Editing a minibinder against Macrococcus single-stranded DNA-binding protein

The target is single-stranded DNA-binding protein from Macrococcus: MINMLSGLYVEGFVNNEPQISKTENNVPKTIIYLTCRIDVKQKESDDNYSVSKKYVTLPFRVFGSTASFFFENIVKGQRILVEYKIESYREENKGFPIPSLVCTSIRTLETTEVAKDRLLKQRLEREERQKEENESVVENEEKEGKKQSYDISDEELPFD

The starting binder is: GDGGDDDDDDDEEYIERMAEIAEQMYEFLRENGPSMSDQQVALLRASLAFILAEIRYYLERRR

Structure prediction before any mutation:
């Protein structure tokens, strides 16, 4: 019997620099923050619906050889396919468990070279827009936002 | 260790990233929740709860 709670799939772009650590039992672990497209139906009128393409970043816990694979082979910004399941998140005996997403397998949907090239192009385009804004109008405001990682994730990862 | 700044900087950046992602999820739920399926909403609520638990874990570890 197939377990429908296992074998969930989602595509997205990696939103974090791969890192690796270990559990108390020396099992490799990491986390993937994956920016994913979610299509949202919006009611336009009485019987009309449109589909808005929205993006949200989801956290996936990763363990074992899959965590090592991610750290060793994937780069920030890369488009990947994640198979996952929903499991209880750790336990501190004083609380109750909460659900979390656990990545069980990863497939690359593009090479690392493609991902790095896209990131570079996006960064250059951002710098060009920033330069134009500074030259054209306002100079007494800092509109750069807080951090580049925040901006990069929002700009970087549209789906087709 | 001795790398309090280095280790603390890595954890601090990680915590800040988690907080940014949590804020995005919260805003996403607020803006789009009524238009999402129950399953999608449950997924995002679970993800938000996990990230908040991770932030708490890392803050406690730094102490």

All structures and outcomes here are computed predictions, and none has been tested in the laboratory.

1. What does p.Glu54Gln/p.Arg56Tyr do to the starting binder?

Prediction: The modelled interface deteriorates. Both edits remove a charge from the binder's second helix, where Glu54 only grazes the target's Tyr89 and Arg56 has no lasting partner. The mutant cannot be placed reliably on the target, and such sparse original contacts do not explain why. The starting sequence remains the working design.

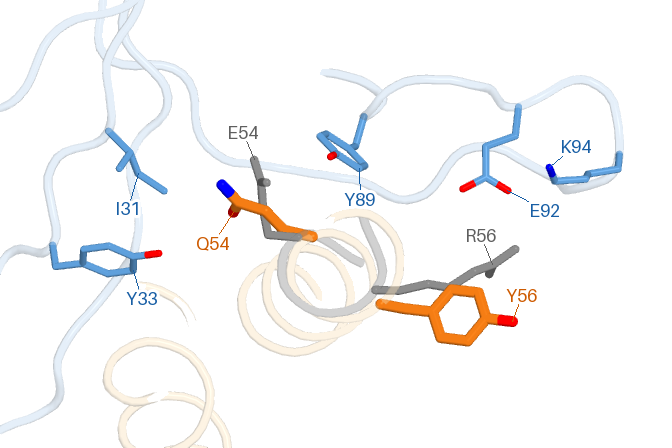
The p.Glu54Gln/p.Arg56Tyr mutant is laid onto the earlier pose near target Tyr89, Glu92 and Lys94, with old side chains gray, new ones orange and target residues blue. Each close-up shows one of several predicted models, with close polar atoms joined by dashes; only those that persist from model to model count as bonds in the text.

2. How does p.Glu54Leu/p.Arg56His fare at the same positions?

Prediction: Again the modelled interface deteriorates, with no dependable pose. Leucine could in principle lie against the ring of target Tyr89, but no benefit appears. Both mutants so far give up the same charged pair, which may matter to the binder's own helix. Neither is kept.

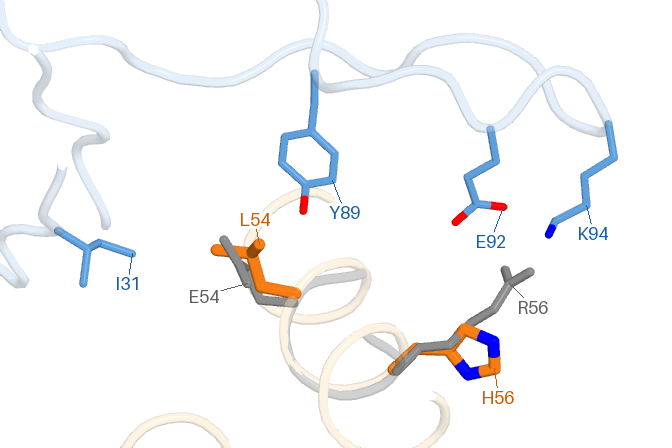
The p.Glu54Leu/p.Arg56His mutant is overlaid on the earlier pose beside target Tyr89, Glu92 and Lys94.

3. What follows from introducing larger aromatic side chains with p.Ile21Tyr/p.Phe28Trp/p.Met36Trp?

Prediction: The modelled interface deteriorates. In the binder's first helix, Ile21 rests on target Tyr33 and Thr57, while Phe28 lies against Ile38, Lys54, Tyr55 and Val56. Met36, in the binder's loop, brushes target Val40. The mutant's placement is uncertain, perhaps because bigger rings crowd a surface that is already fitted. The edits are dropped.

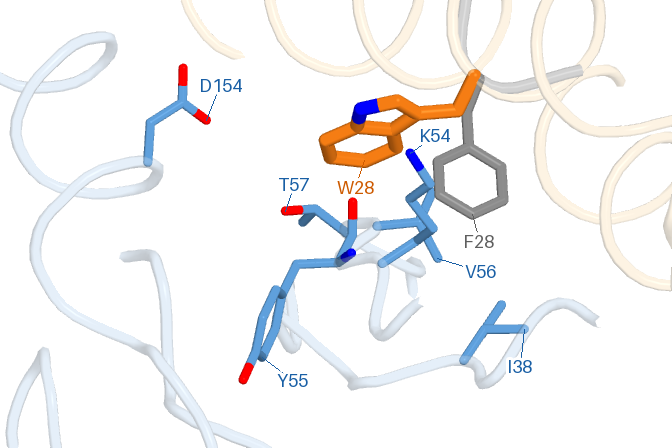
The p.Phe28Trp edit is superposed on the earlier pose among target Ile38, Lys54, Tyr55 and Val56.

4. How does the first helix respond to p.Ile21Thr/p.Met25Leu/p.Asn32Leu?

Prediction: The modelled interface deteriorates, and the binder's position becomes unclear. Threonine offers less hydrocarbon than Ile21 does to target Tyr33 and Thr57. Leucine replaces both the flexible Met25, against target Pro59, and the polar Asn32, against target Val40 and Lys54. Any of these could disturb the fit, so the working design stands.

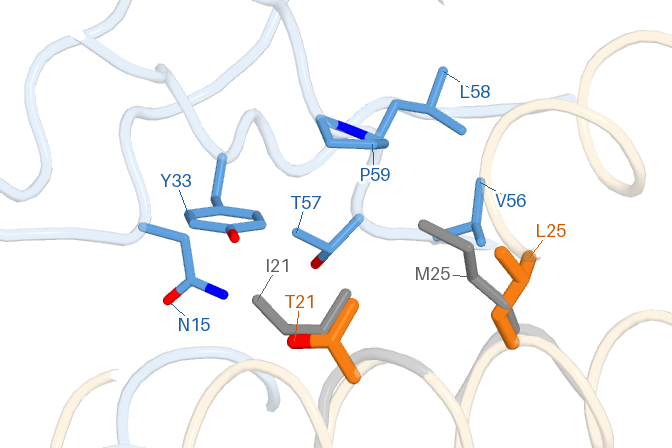
The p.Ile21Thr and p.Met25Leu edits are laid onto the earlier pose by target Tyr33, Thr57 and Pro59.

5. What is the effect of p.Met18Asn/p.Gln39Arg?

Prediction: The modelled interface improves. In the binder's first helix, Met18 only skims target Tyr33, whereas the amide of Asn18 hydrogen-bonds to it. Binder Arg17 also settles against that tyrosine. In the second helix, Arg39 lightly touches target Leu8, where Gln39 has no regular contact. The gains around Tyr33 are the likelier cause, though the edits are not tested apart. This mutant becomes the working design.

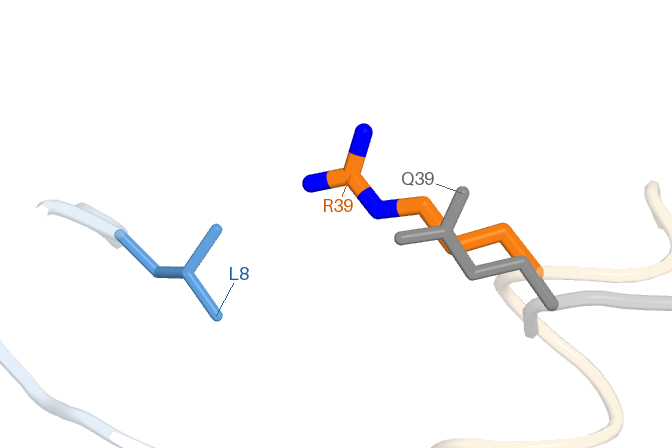
The p.Gln39Arg edit is shown with target Leu8.

6. Where does p.Ser35Asn/p.Glu54Met lead?

Prediction: The modelled interface deteriorates sharply. Binder Ser35 sits in the loop, just within reach of target Val40 and Lys41, and Glu54 now has no steady partner. No trustworthy pose emerges for the mutant. A larger side chain may not suit the loop, but this is also another losing mutant that lacks Glu54. It is set aside.

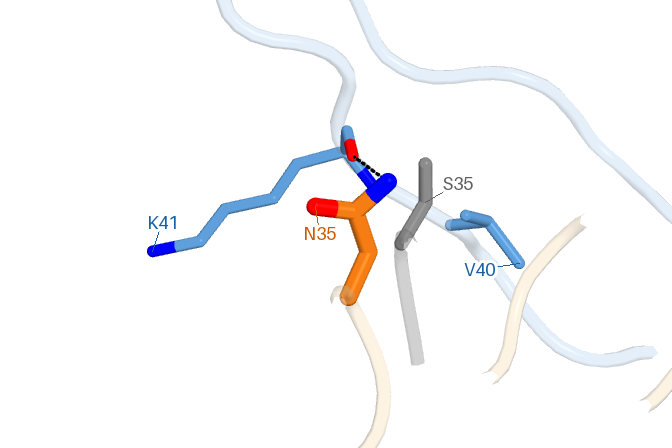
The p.Ser35Asn edit appears beside target Val40 and Lys41.

7. What happens with p.Tyr14His/p.Arg62Leu?

Prediction: There is a large deterioration in the modelled interface, which leaves the pose unresolved. Tyr14, early in the binder's first helix, leans on target Ile31, and the smaller, more polar histidine plausibly covers that hydrophobic side chain less well. Binder Arg62 makes no persistent target contact, so any effect of leucine there is unexplained. Both edits are discarded.

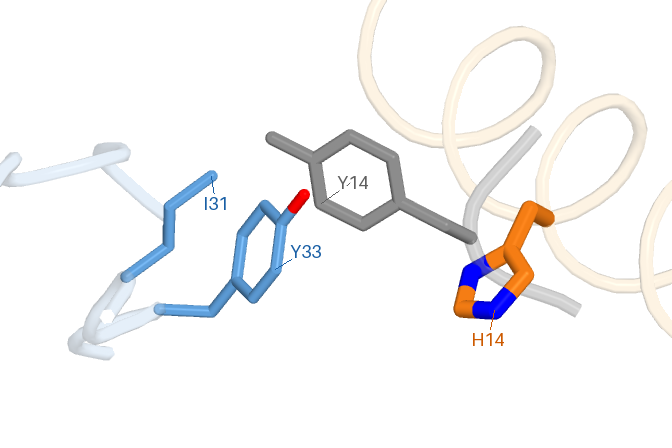
The p.Tyr14His edit is drawn with target Ile31 and Tyr33.

8. How does the second helix take p.Gln40Glu/p.Phe50Ala/p.Ala53Met?

Prediction: The modelled interface deteriorates severely. Binder Phe50 spans target Ile31, Pro59, Arg61 and Ser100, and alanine removes its entire ring. Methionine adds bulk where binder Ala53 already meets target Ile98, while Gln40 is only loosely in touch with target Ile38 and Asp39. With no reliable pose to inspect, the lost ring is the main suspect. The working design is unchanged.

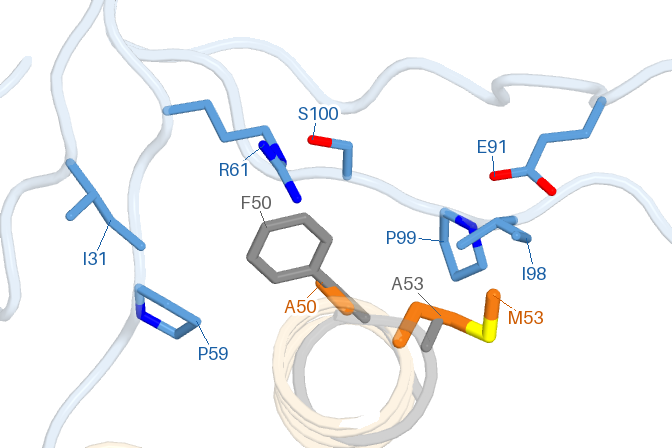
The p.Phe50Ala and p.Ala53Met edits are shown among target Ile31, Pro59, Arg61, Ile98 and Ser100.

9. What comes of p.Gln40Tyr/p.Ala46Trp?

Prediction: The modelled interface deteriorates greatly, and the mutant finds no convincing position. Binder Ala46 lies directly against target Pro99, so a tryptophan there may hold the second helix away from the target's strands. Tyrosine also adds bulk at binder position 40, near target Ile38 and Asp39, and could share the blame. Neither edit is retained.

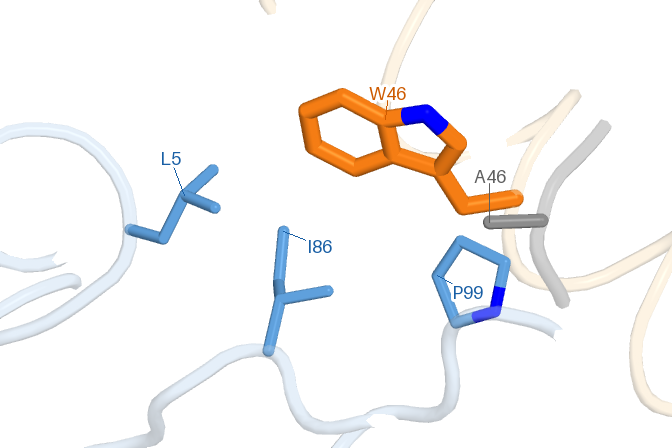
The p.Ala46Trp edit is pictured with target Leu5, Ile86 and Pro99.

10. What does p.Arg17Met/p.Asn32Tyr change in the first helix?

Prediction: The modelled interface improves. Binder Met17 keeps the contact with target Tyr33, while giving up arginine's hydrogen bond to the backbone of target Asn15 and its contact with Asn16. Binder Asn32 only grazes target Val40 and Lys54, but Tyr32 sits against both and hydrogen-bonds to Lys54. A ring suits valine and the hydrocarbon stem of lysine, which may explain the gain. Both edits join the working design.

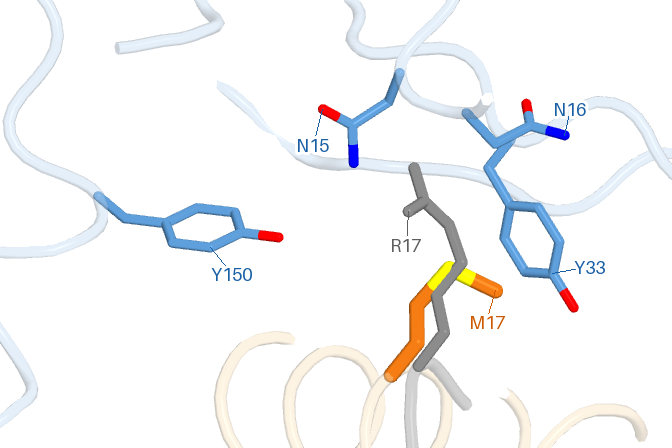
The p.Arg17Met edit is shown near target Asn15, Asn16 and Tyr33.

11. How does p.Arg39Ile/p.Ala42Gly/p.Ser47Asn compare?

Prediction: The modelled interface deteriorates markedly, with no credible placement. Of these second-helix binder residues, only Ser47 consistently meets the target, at Pro59. Asparagine may be too large for that spot, and glycine at position 42 could loosen the helix by making its backbone more flexible. The mutant is not carried forward.

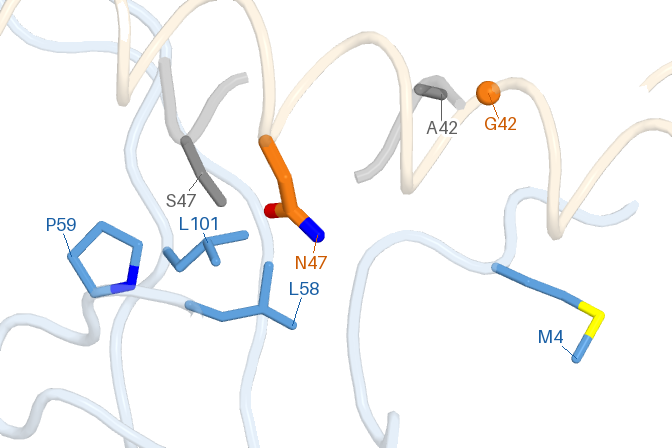
The p.Ser47Asn and p.Ala42Gly edits appear with target Met4, Leu58, Pro59 and Leu101.

12. What is the result of p.Leu44Thr/p.Tyr57Arg/p.Arg61Met?

Prediction: A steep deterioration of the modelled interface follows, and the pose is in doubt. Binder Leu44 makes a hydrophobic contact with target Val56 that the shorter, polar threonine would probably weaken. Further along the second helix, Tyr57 just reaches target Glu91 and Arg61 has no stable partner. Arginine at position 57 might pair with that glutamate, but no benefit is evident. The working design stays.

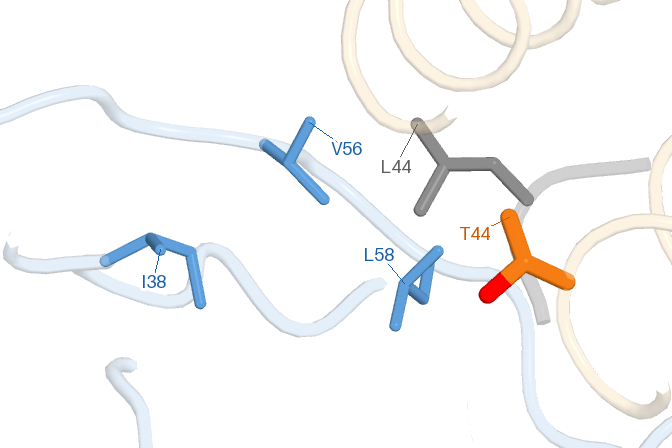
The p.Leu44Thr edit is drawn beside target Ile38, Val56 and Leu58.

13. What does p.Ala46Val/p.Ala49Ile/p.Leu59Glu bring?

Prediction: The modelled interface improves. Binder Ala46 meets only target Pro99, whereas Val46 extends to Ser100 and Leu101 as well. Binder Ile49 keeps alanine's contact with Pro99, and position 59 of the binder has no regular target contact before or after. Modestly larger hydrophobic side chains appear to fill the space over this strand. All these edits enter the working design.

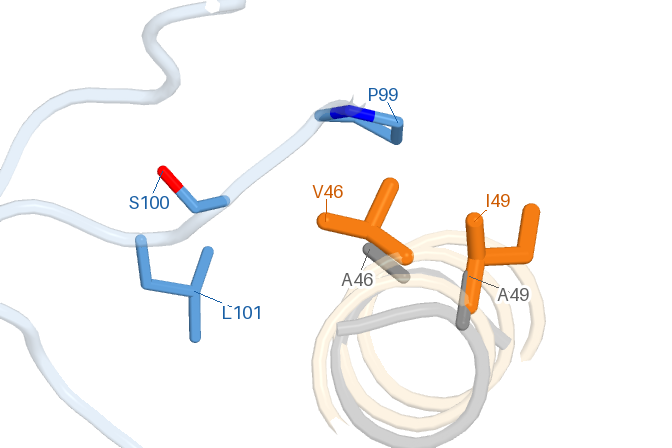
The p.Ala46Val and p.Ala49Ile edits are shown with target Pro99, Ser100 and Leu101.

14. What happens under p.Gln40Asn/p.Val46His?

Prediction: The modelled interface deteriorates. Binder His46 still meets target Pro99 but loses valine's contacts with Ser100 and Leu101. Binder Asn40 sits more firmly against target Ile38 than glutamine does, yet binder Phe28 loses its contact with that residue. Together with the tryptophan mutant, this suggests that position 46 suits a compact aliphatic group better than a ring. The edits are left behind.

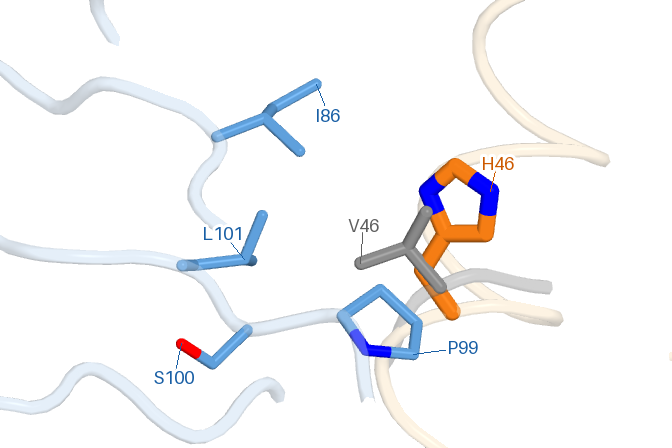
The p.Val46His edit is pictured with target Ile86, Pro99, Ser100 and Leu101.

15. How does the binder fare with p.Met25Ile/p.Phe50Ser?

Prediction: The modelled interface deteriorates heavily, and the mutant cannot be docked with any certainty. Binder Met25 only brushes target Thr57 and Pro59, but Phe50 nestles among target Ile31, Pro59, Arg61, Tyr89 and Ser100. A small polar serine cannot cover that area. Both mutants that remove this ring suffer badly, which points to its importance, although each carries other edits. The working design keeps Met25 and Phe50.

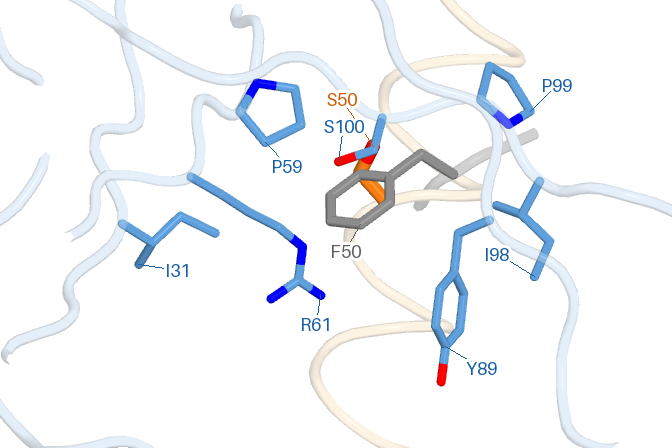
The p.Phe50Ser edit appears among target Ile31, Pro59, Arg61, Tyr89 and Ser100.

16. What is the outcome of p.Met17Ile/p.Ile49Arg/p.Arg56Lys?

Prediction: The modelled interface deteriorates substantially. Binder Ile17 only grazes target Tyr33, and Arg49 only grazes target Pro99, where methionine and isoleucine sit snugly. In the working design, binder Arg56 forms a salt bridge with Glu91 in a target loop, despite the nearby positive charge of target Lys94. Lys56 makes no lasting contact, so keeping the charge is evidently not enough to keep the bridge. Every edit weakens a contact, and none is adopted.

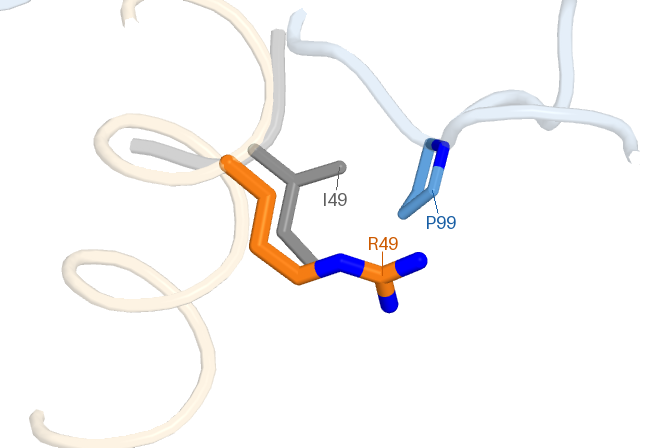
The p.Ile49Arg edit is shown beside target Pro99.

17. What does p.Met36Ile/p.Gln40Glu/p.Ala53Ser do?

Prediction: The modelled interface improves. In the binder's loop, Ile36 rests on target Ile38 and Val40, where Met36 only skims Ile38. Binder Ser35 gains a backbone-to-backbone hydrogen bond with target Lys41, although binder Tyr32 loses its hydrogen bond to target Lys54. Binder Glu40 still brushes target Ile38, and Ser53 keeps the contact with target Ile98. A better-seated loop is the likeliest explanation, and the mutant becomes the working design.

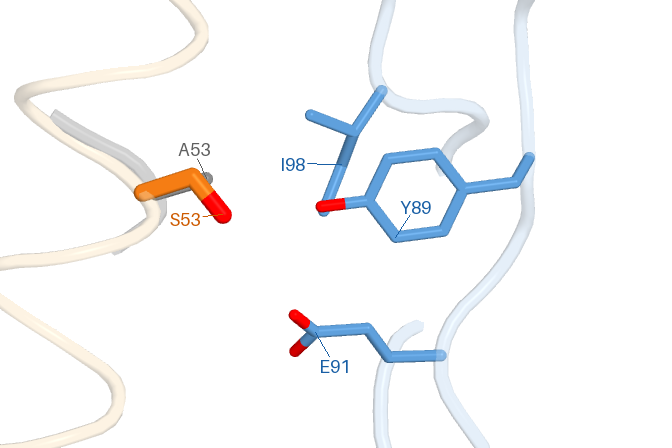
The p.Ala53Ser edit is drawn with target Tyr89, Glu91 and Ile98.

This mutant is the best design overall, with a confidently predicted interface that is greatly improved over the start. It carries p.Arg17Met/p.Met18Asn/p.Asn32Tyr/p.Met36Ile/p.Gln39Arg/p.Gln40Glu/p.Ala46Val/p.Ala49Ile/p.Ala53Ser/p.Leu59Glu.

Its sequence is: GDGGDDDDDDDEEYIEMNAEIAEQMYEFLREYGPSISDREVALLRVSLIFILSEIRYYEERRR

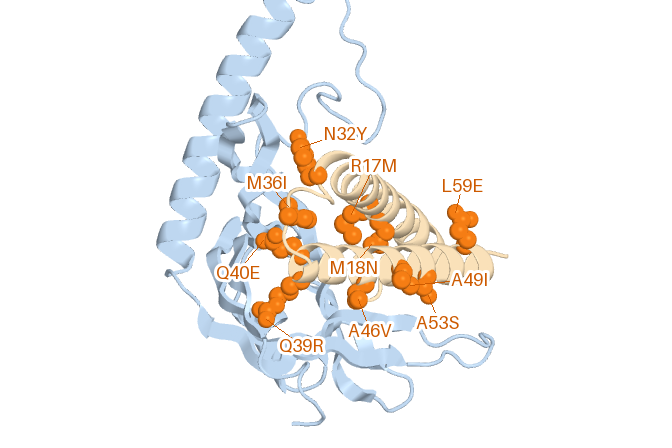
The whole final complex shows the target in pale blue and the binder in pale orange, with side chains that differ from the start as orange spheres.

What does this target want from a binder?

The predictions favor two helices and a connecting loop that cover the target's strands with closely fitted, mostly hydrophobic side chains. On the binder's first helix, Met17 and Ile21 lie against target Tyr33, and Asn18 adds a hydrogen bond to it. Aromatic Phe28 and Tyr32 cover the patch around target Ile38, Val40 and Lys54. In the binder's loop, the favored pairing is a small Ser35, hydrogen-bonded to the backbone of target Lys41, and a branched Ile36 against target Ile38 and Val40.

On the second helix, the predictions favor the ring of Phe50 over target Ile31, Pro59, Arg61 and Ser100. Aliphatic Val46 and Ile49 suit target Pro99, while Leu43, Leu44 and Ile51 meet target Tyr84, Val56 and Pro59, respectively. Small side chains serve at binder positions 47 and 53, against target Pro59 and Ile98.

The predictions disfavor mutants that strip the ring from binder position 50, put a ring at 46, or replace Ile21, Leu44 or Ile49 with polar or charged residues. Mutants that replace binder Tyr14, Glu54 or Arg56 also lose ground. Because every mutant combines edits, these preferences for individual positions remain inferences.